Designing an antibody against an archaeal methyltransferase

The target is methylated-DNA--protein-cysteine methyltransferase from Archaea.

Target sequence (residues cited without a prefix): MISLKEKINSSLKSLPKGKLTTYKSLAKKFDSHPRAVARILATNRDKSVPCYKVIRSDGKLGGYNKLLGKSKEQLIKEDRTS

Starting antibody Fv (H: for heavy, L: for light, each chain numbered sequentially): VH: EVQLQESGAELMKPGASVKISCKATGYNFAIHYMEWIKQRPGHSLEWIGEILPAINLIYYNEKVKGKVTFTADASSNTAYMQLSSLTSEDSAVYYCARDKHGMDYWGQGTTLTVSS VL: DIELTQSPATLSVTPGDSVSLSCRASQSVSNYLHWYQQKSHESPRLLIKYATTLESGIPSRFSGSGSGTDFTLSINSVETEDFGVYFCQQAQQLPFTFGGGTKLDIK

Here is the predicted structure of the unmutated complex.
């Protein structure tokens, strides 16, 4: 049985370079709720899971747990440009 | 249905400025990069740059430095490209395109003619 | 900037022929290579994304192959609606760049 956390992590790892998704889109994809997705991402400790790529569907950034030591906006910029 | 509607053709004199609009419908405008592409007659496609409206993140091709300004209005789902100090080299068709996994939807193109 | 070189510049074929179009990058773009078709007086149309993935709604006679620096767009049994110009585009890094195009003409 694959947990919601594992499904989200796998989905994020498969995002191409420079691409974003939303809490709402992930929640819909896995029959869950945006707040549940946000909780999972906020508690993530796996640096290989690009949680910074998940923003709000209204276009605001949302939170980020600073796992990689940089702001969410900076990580989005670096992913797009490098 | 995703649709990108650009503003109409422009006939301009050298030295003027023009603002081309691209109105997006049918998808979440704020969270997808909008690309701007130039195509002169008989030439290939030339990437001008892009904007991510959600956080106003903008990249310009170095070749258009100082020529082009991008803006976006999330309330109207419209991206804008302003071209300044027009010359005949700016005569082209200008496209907006959504970048999702490749540029999957394109505007119809805006023809700009700059003549003295 | 990553330069994309397309060959041949023009390819004249009869409907029913199978063809291959080449795109070569000046440095690796991994699989971040897209193919577009542009017919006369129309906007470009996305055909192939990420080198090999067929865009939804594109006929299966189109296929893409390659990775790194050498890429191929193949059309199995060309149809009359396939005539036009084909561009490759790299999305590995900014600035995005396009190839010079291959014009597919009726013989």
């Amino acid at each position: 049985m694959i947990s919601l956390k594992e499904k989200i992590n796998s989905s994020l790892k498969s995002l191409p370079k420079g691409k974003l998704t939303t809490y709402k889109s992930l929640a819909k994809k896995f029959d869950s709720h945006p707040r549940a997705v946000a909780r999972i991402l906020a508690t993530n400790r796996d640096k290989s899971v690009p949680c910074y790529k998940v923003i709000r569907s209204d276009g605001k950034l949302g939170g980020y747990n600073k796992l990689l030591g940089k702001s969410k906006e900076q990580l989005i910029k670096e992913d797009r440009t490098s | 249905e995703v649709q990108l509607q650009e503003s109409g053709a422009e006939l301009m004199k050298p030295g003027a400025s023009v603002k081309i609009s691209c109105k997006a419908t049918g998808y979440n405008f704020a969270i997808h990069y909008m690309e701007w592409i130039k195509q002169r007659p008989g030439h290939s496609l030339e990437w001008i740059g892009e904007i991510l409206p959600a956080i106003n993140l903008i990249y310009y091709n170095e070749k258009v430095k100082g020529k082009v300004t991008f803006t976006a209005d999330a309330s109207s789902n419209t991206a804008y490209m302003q071209l300044s100090s027009l010359t005949s080299e700016d005569s082209a068709v200008y496209y907006c395109a959504r970048d999702k996994h490749g540029m999957d939807y394109w505007g119809q193109g805006t023809t700009l003619t700059v003549s003295s | 900037d990553i330069e994309l070189t397309q060959s041949p510049a023009t390819l004249s074929v009869t409907p029913g022929d199978s063809v291959s179009l080449s795109c070569r990058a000046s440095q690796s773009v991994s699989n971040y290579l897209h193919w577009y078709q542009q017919k006369s007086h129309e906007s470009p149309r996305l055909l192939i994304k990420y080198a090999t993935t067929l865009e939804s709604g594109i006929p299966s006679r189109f296929s893409g192959s390659g990775s790194g620096t050498d890429f191929t767009l193949s059309i199995n049994s060309v149809e009359t609606e396939d005539f036009g110009v084909y561009f490759c585009q790299q999305a590995q890094q900014l600035p995005f760049t396009f190839g010079g195009g291959t014009k597919l003409d009726i013989k």

All structures and binding outcomes here come from computational prediction, and none has been measured.

1. What does H:K100E do in CDR-H3? Result: The predicted effect is positive relative to the starting design. The lysine hydrogen-bonds to the target's K19 only through its own backbone, whereas glutamate forms a salt bridge with K19, and neighbouring H:H101 now rests against that residue too. Turning a like charge into a complementary one probably explains the gain. This variant becomes the current lead.

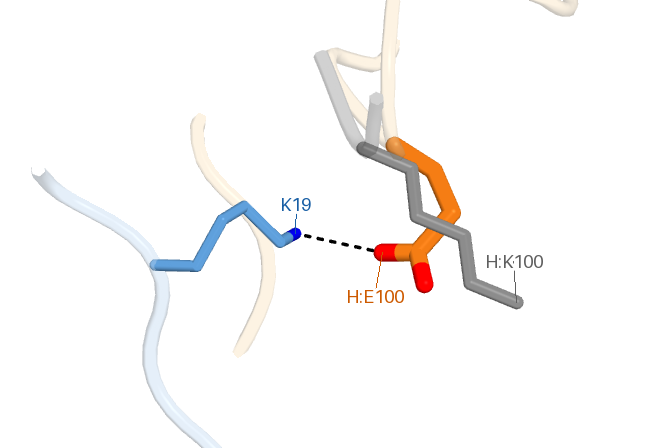
H:K100E beside K19, with the old side chain in gray, the new one in orange and the target in blue. In every panel, a dashed line is a polar contact in that particular model; the description keeps to bonds found in a majority of the models.

2. How does H:Y33F + L:F96Y, in CDR-H1 and CDR-L3, compare? Result: The pair is far inferior to the current lead by the score. H:F33 lies against R80 as the tyrosine did, while L:Y96 hydrogen-bonds to R80, which the phenylalanine only grazed. The contacts do not explain the drop, and this variant alone cannot assign it to either mutation.

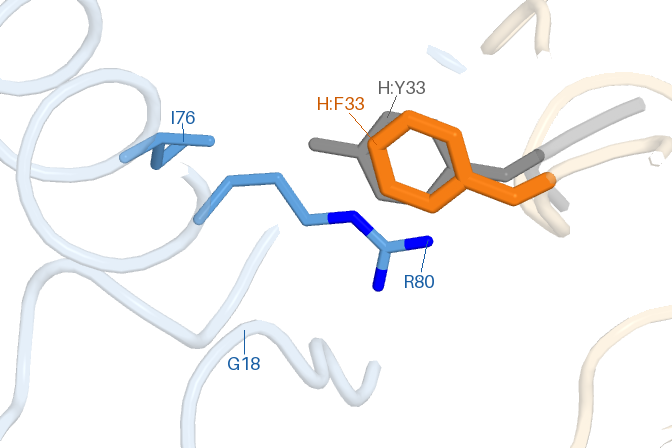
H:Y33F with the target's G18, I76 and R80.

3. What about H:F29L in CDR-H1? Result: It is predicted to be beneficial. Neither side chain makes a lasting contact with the target, but H:I31 now packs against S57, and H:L52 against L20. The effect therefore seems indirect, perhaps because the smaller leucine lets the nearby loops settle differently. The mutation joins H:K100E in the current lead.

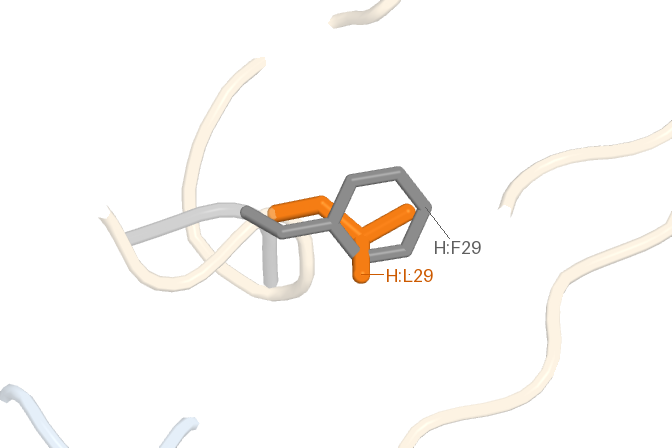
H:F29L, with no target residue near enough to be drawn.

4. How does H:Y33E + H:L52I fare across CDR-H1 and CDR-H2? Result: The predicted effect is strongly negative. In the current lead, H:Y33 rests on R80 and H:L52 on L20. The variant cannot be placed reliably on the target, so its contacts are unknown. Losing the aromatic ring or moving leucine's branch point could each disturb the fit, and the two cannot be separated here.

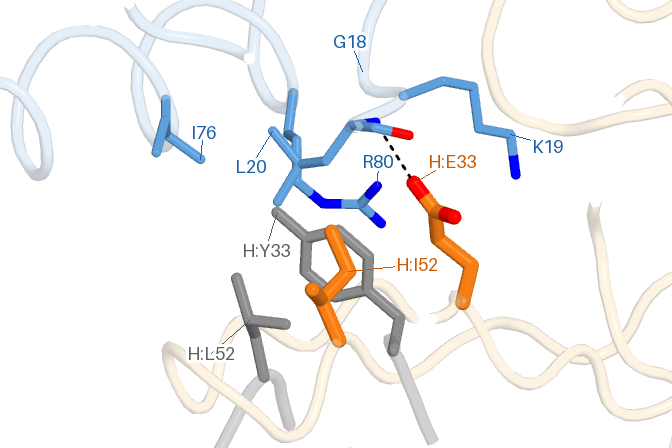
H:Y33E + H:L52I with the target's G18, K19, L20, I76 and R80.

5. What does H:Y33F do on its own? Result: It is inferior by the score. The ring still meets R80, but the contact between H:L52 and L20 disappears. The tyrosine hydroxyl may help position this part of the interface, although no hydrogen bond to the target is evident for it. The loss is smaller than in variant 2, suggesting that L:F96Y added a cost there.

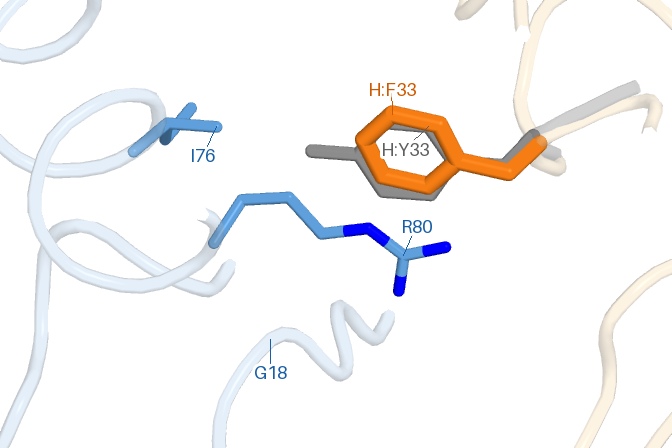
H:Y33F as a single mutation, with G18, I76 and R80.

6. Turning to CDR-L1, what follows from L:Y32Q? Result: The mutation is predicted to be deleterious. Tyrosine both packs against K17 and hydrogen-bonds to its backbone, while glutamine keeps no stable hold on the target. An amide can form hydrogen bonds too, but it probably lacks the reach and broad, flat face that suit this lysine.

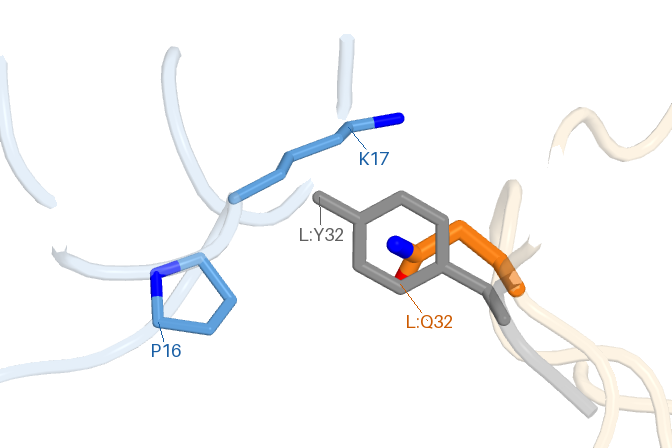
L:Y32Q beside the target's P16 and K17.

7. What is the effect of H:D99N + L:Y32A, in CDR-H3 and CDR-L1? Result: By the score, this variant falls far below the current lead. Aspartate forms a salt bridge with R80 and a backbone hydrogen bond to K19; neutral asparagine bonds only to K19. Alanine gives up the tyrosine's hold on K17, and H:H101 leaves K19. H:Y59 gains packing on R80 and a hydrogen bond to the K77 backbone, apparently too little to compensate. Either mutation could contribute to the loss.

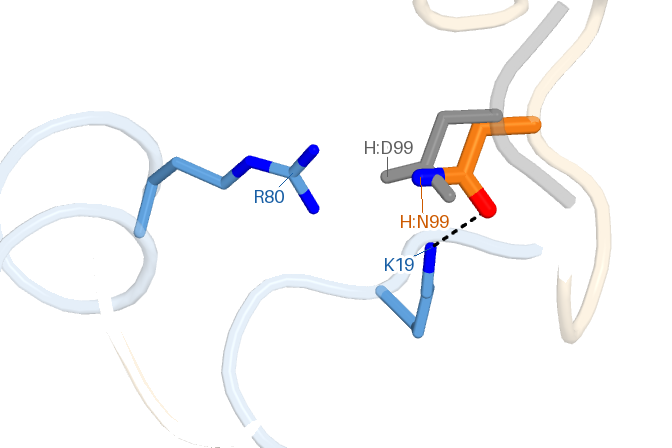
H:D99N with the target's K19 and R80.

8. How does L:L94N in CDR-L3 perform? Result: Its predicted effect is negative. Leucine brushes R80 and T81, whereas asparagine brushes only T81. Such light contacts explain little, though a nonpolar side chain may suit the edge of the R80 site better than an amide that finds no hydrogen-bond partner on the target.

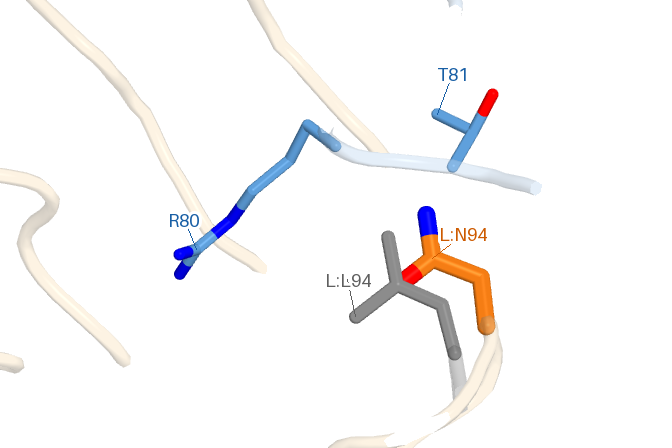
L:L94N near the target's R80 and T81.

9. What happens with H:E50H in CDR-H2? Result: It is predicted to be strongly deleterious. Glutamate forms a salt bridge with R80. Histidine instead hydrogen-bonds to the arginine and packs against it, and L:F96 also comes into firmer contact with R80. Since histidine is usually neutral, the likely lesson is that these contacts cannot replace the negative charge.

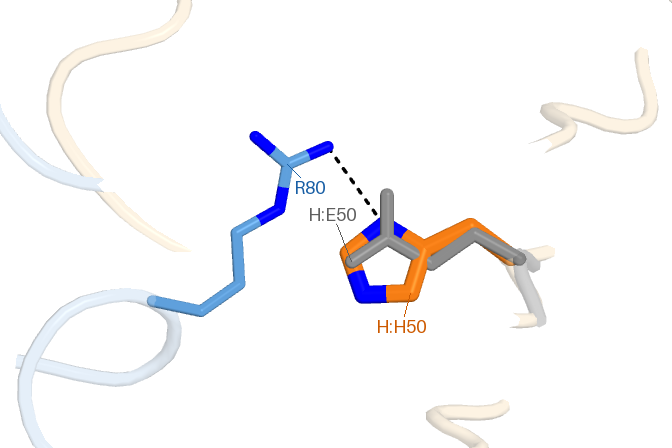
H:E50H next to the target's R80.

10. And H:E50V at the same position? Result: This variant is far inferior by the score. The salt bridge gives way to a glancing contact between valine and R80. L:F96 again packs on the arginine, and H:Y33 gains a hydrogen bond to the G18 backbone. With both a polar ring and a small hydrophobic group faring poorly, the lost carboxylate is the probable common cause.

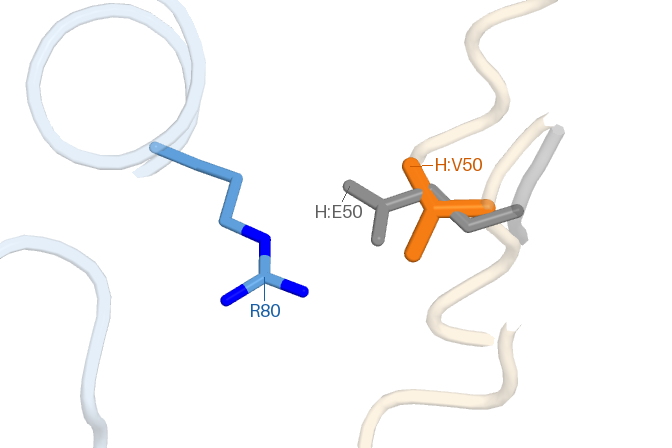
H:E50V next to the target's R80.

11. Back in CDR-H1, what does H:Y33W do? Result: The predicted effect is negative and large. Tryptophan retains the packing on R80 and adds a hydrogen bond to the G18 backbone, so the contacts alone do not account for the outcome. Together with H:Y33F, it suggests a site sensitive to both the shape and the polarity of the ring.

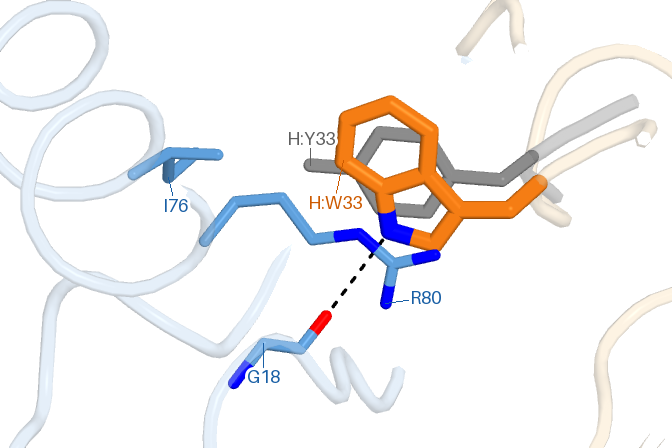
H:Y33W with the target's G18, I76 and R80.

12. How does L:F96I in CDR-L3 compare with the current lead? Result: It is predicted to be highly deleterious. Both side chains make only marginal contact with R80, which leaves the drop unexplained. This position typically lies where the heavy and light domains meet, so phenylalanine may support the site in a way that neither isoleucine nor the tyrosine of variant 2 reproduces.

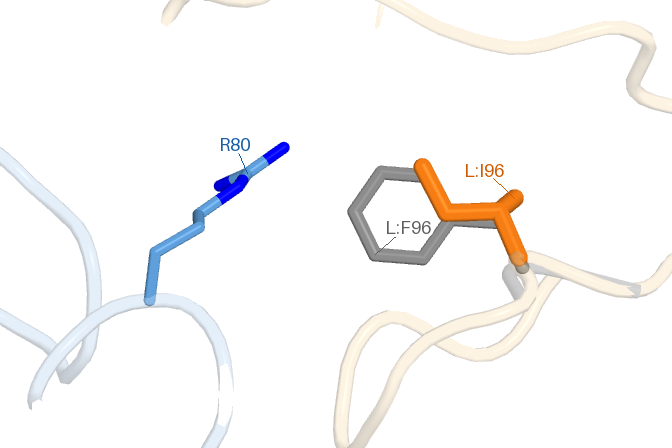
L:F96I near the target's R80.

13. What comes of H:N28R in CDR-H1? Result: The score marks it as inferior. Asparagine hydrogen-bonds to the backbone of S57, while arginine merely skims S57 and D58, forming no salt bridge with that aspartate. A short polar side chain seems better matched to this loop than a long, flexible one.

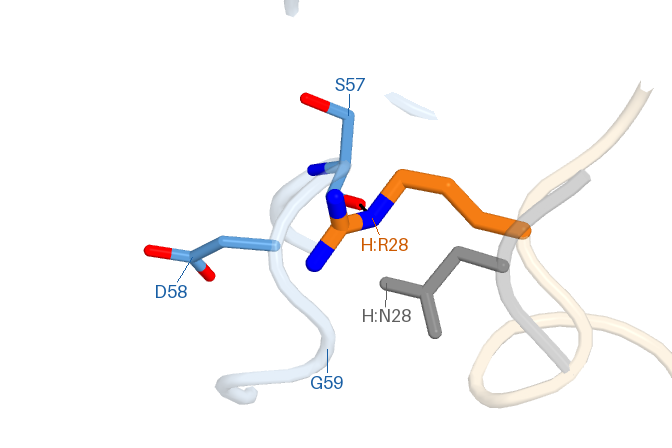
H:N28R beside the target's S57, D58 and G59.

14. What does H:A54I + H:H101D do in CDR-H2 and CDR-H3? Result: The pair is superior by the score. Alanine packs only against G59, whereas isoleucine spreads across the target's I55, G59, K60 and L61. Histidine rests on P16 and K19; aspartate lets go of P16, stays against K19 and forms a salt bridge with it. Fuller hydrophobic packing and better charge pairing are both plausible causes, and neither is tested alone. Both mutations enter the current lead.

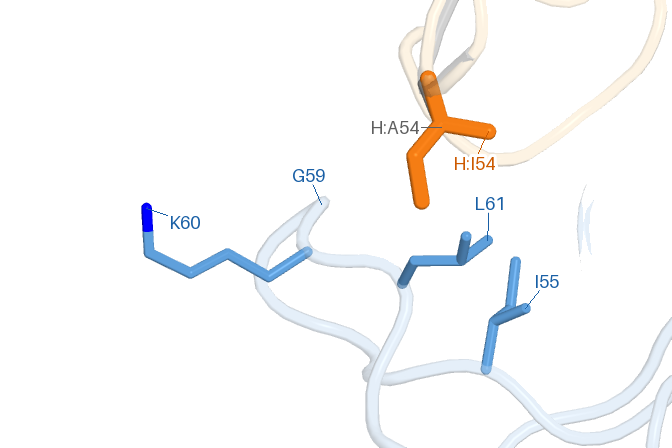
H:A54I with the target's I55, G59, K60 and L61.

15. How does H:Y33L + H:L52Y fare in CDR-H1 and CDR-H2? Result: A strongly negative effect is predicted. The new residues keep the old partners, R80 and L20 respectively, and H:L57 gains contact with R80. However, H:D99 loses its salt bridge to R80, and L:Y32 no longer packs against K17. Exchanging the aromatic and aliphatic side chains may shift the binder enough to disturb contacts elsewhere.

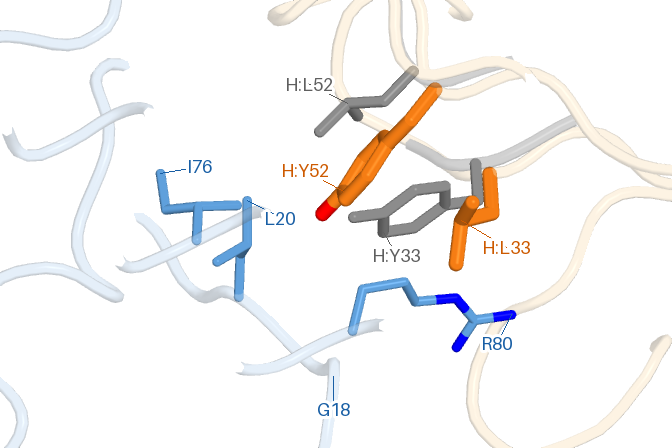
H:Y33L + H:L52Y with the target's G18, L20, I76 and R80.

16. What about H:E50T + L:L94R, in CDR-H2 and CDR-L3? Result: The combination is predicted to be strongly deleterious. Threonine hardly reaches R80, so the salt bridge is gone. Where leucine brushed R80 and T81, the new arginine packs against R80 and hydrogen-bonds to its backbone, but also brings positive charge close to it. H:Y33 gains contact with L20. The outcome fits the other H:E50 replacements, and repulsion may add to it, though the shares are unknown.

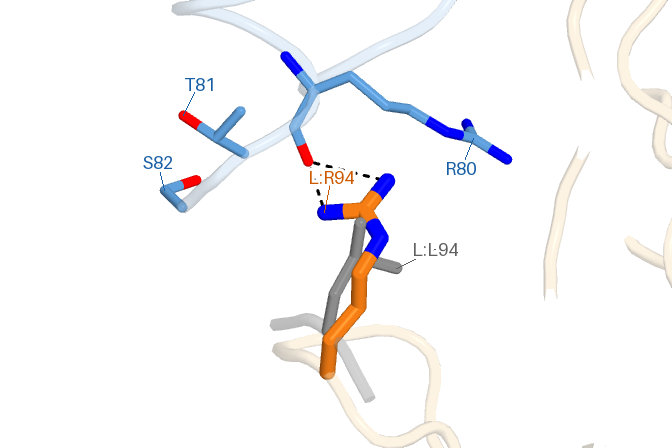
L:L94R with the target's R80, T81 and S82.

The best design overall is variant 14, carrying H:F29L + H:A54I + H:K100E + H:H101D. It is far superior to the starting design by the score, and its interface is predicted with confidence.

Final sequence: VH: EVQLQESGAELMKPGASVKISCKATGYNLAIHYMEWIKQRPGHSLEWIGEILPIINLIYYNEKVKGKVTFTADASSNTAYMQLSSLTSEDSAVYYCARDEDGMDYWGQGTTLTVSS VL: DIELTQSPATLSVTPGDSVSLSCRASQSVSNYLHWYQQKSHESPRLLIKYATTLESGIPSRFSGSGSGTDFTLSINSVETEDFGVYFCQQAQQLPFTFGGGTKLDIK

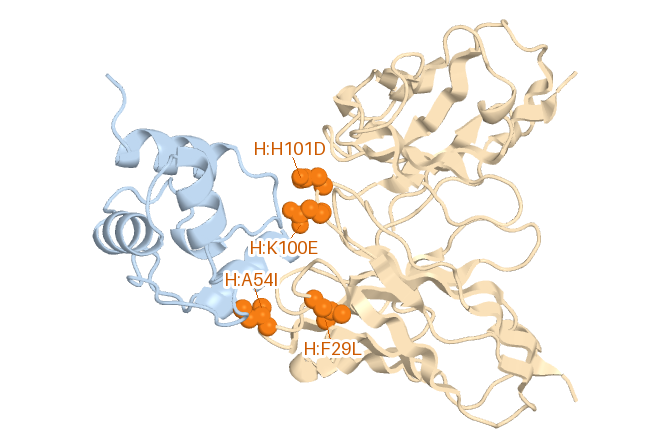
The final complex, with the target in pale blue, the binder in pale orange and the side chains that differ from the start as orange spheres.

What does this target want from a binder? The predictions favor acidic side chains facing its basic residues. R80, on a helix, forms salt bridges with H:E35, H:E50 and H:D99, while K19, in a loop, pairs with H:E100 and H:D101. They also favor tyrosine at H:Y33, against R80, and at L:Y32, against K17. L:Y50 covers P16, and the L:Q92 backbone bonds to K17.

Elsewhere, the modelled interface relies mostly on aliphatic packing. H:I54 covers the target's I55 and G59 to L61, H:I31 meets I55 and S57, and H:L52 meets L20. H:I55 reaches L61, E73 and I76, with H:L57 on K77 and H:Y59 on T81. The short amide of H:N28 suits the S57 backbone. H:L29, L:L94 and L:F96 are favored despite having little or no target contact.

The predictions argue against removing acidic groups around R80, placing positive charge near K19 or R80, and replacing H:Y33, L:Y32 or L:F96, even with a similar residue. An extra hydrogen bond is not enough to justify a mutation, since several variants gain one and still come out far inferior by the score.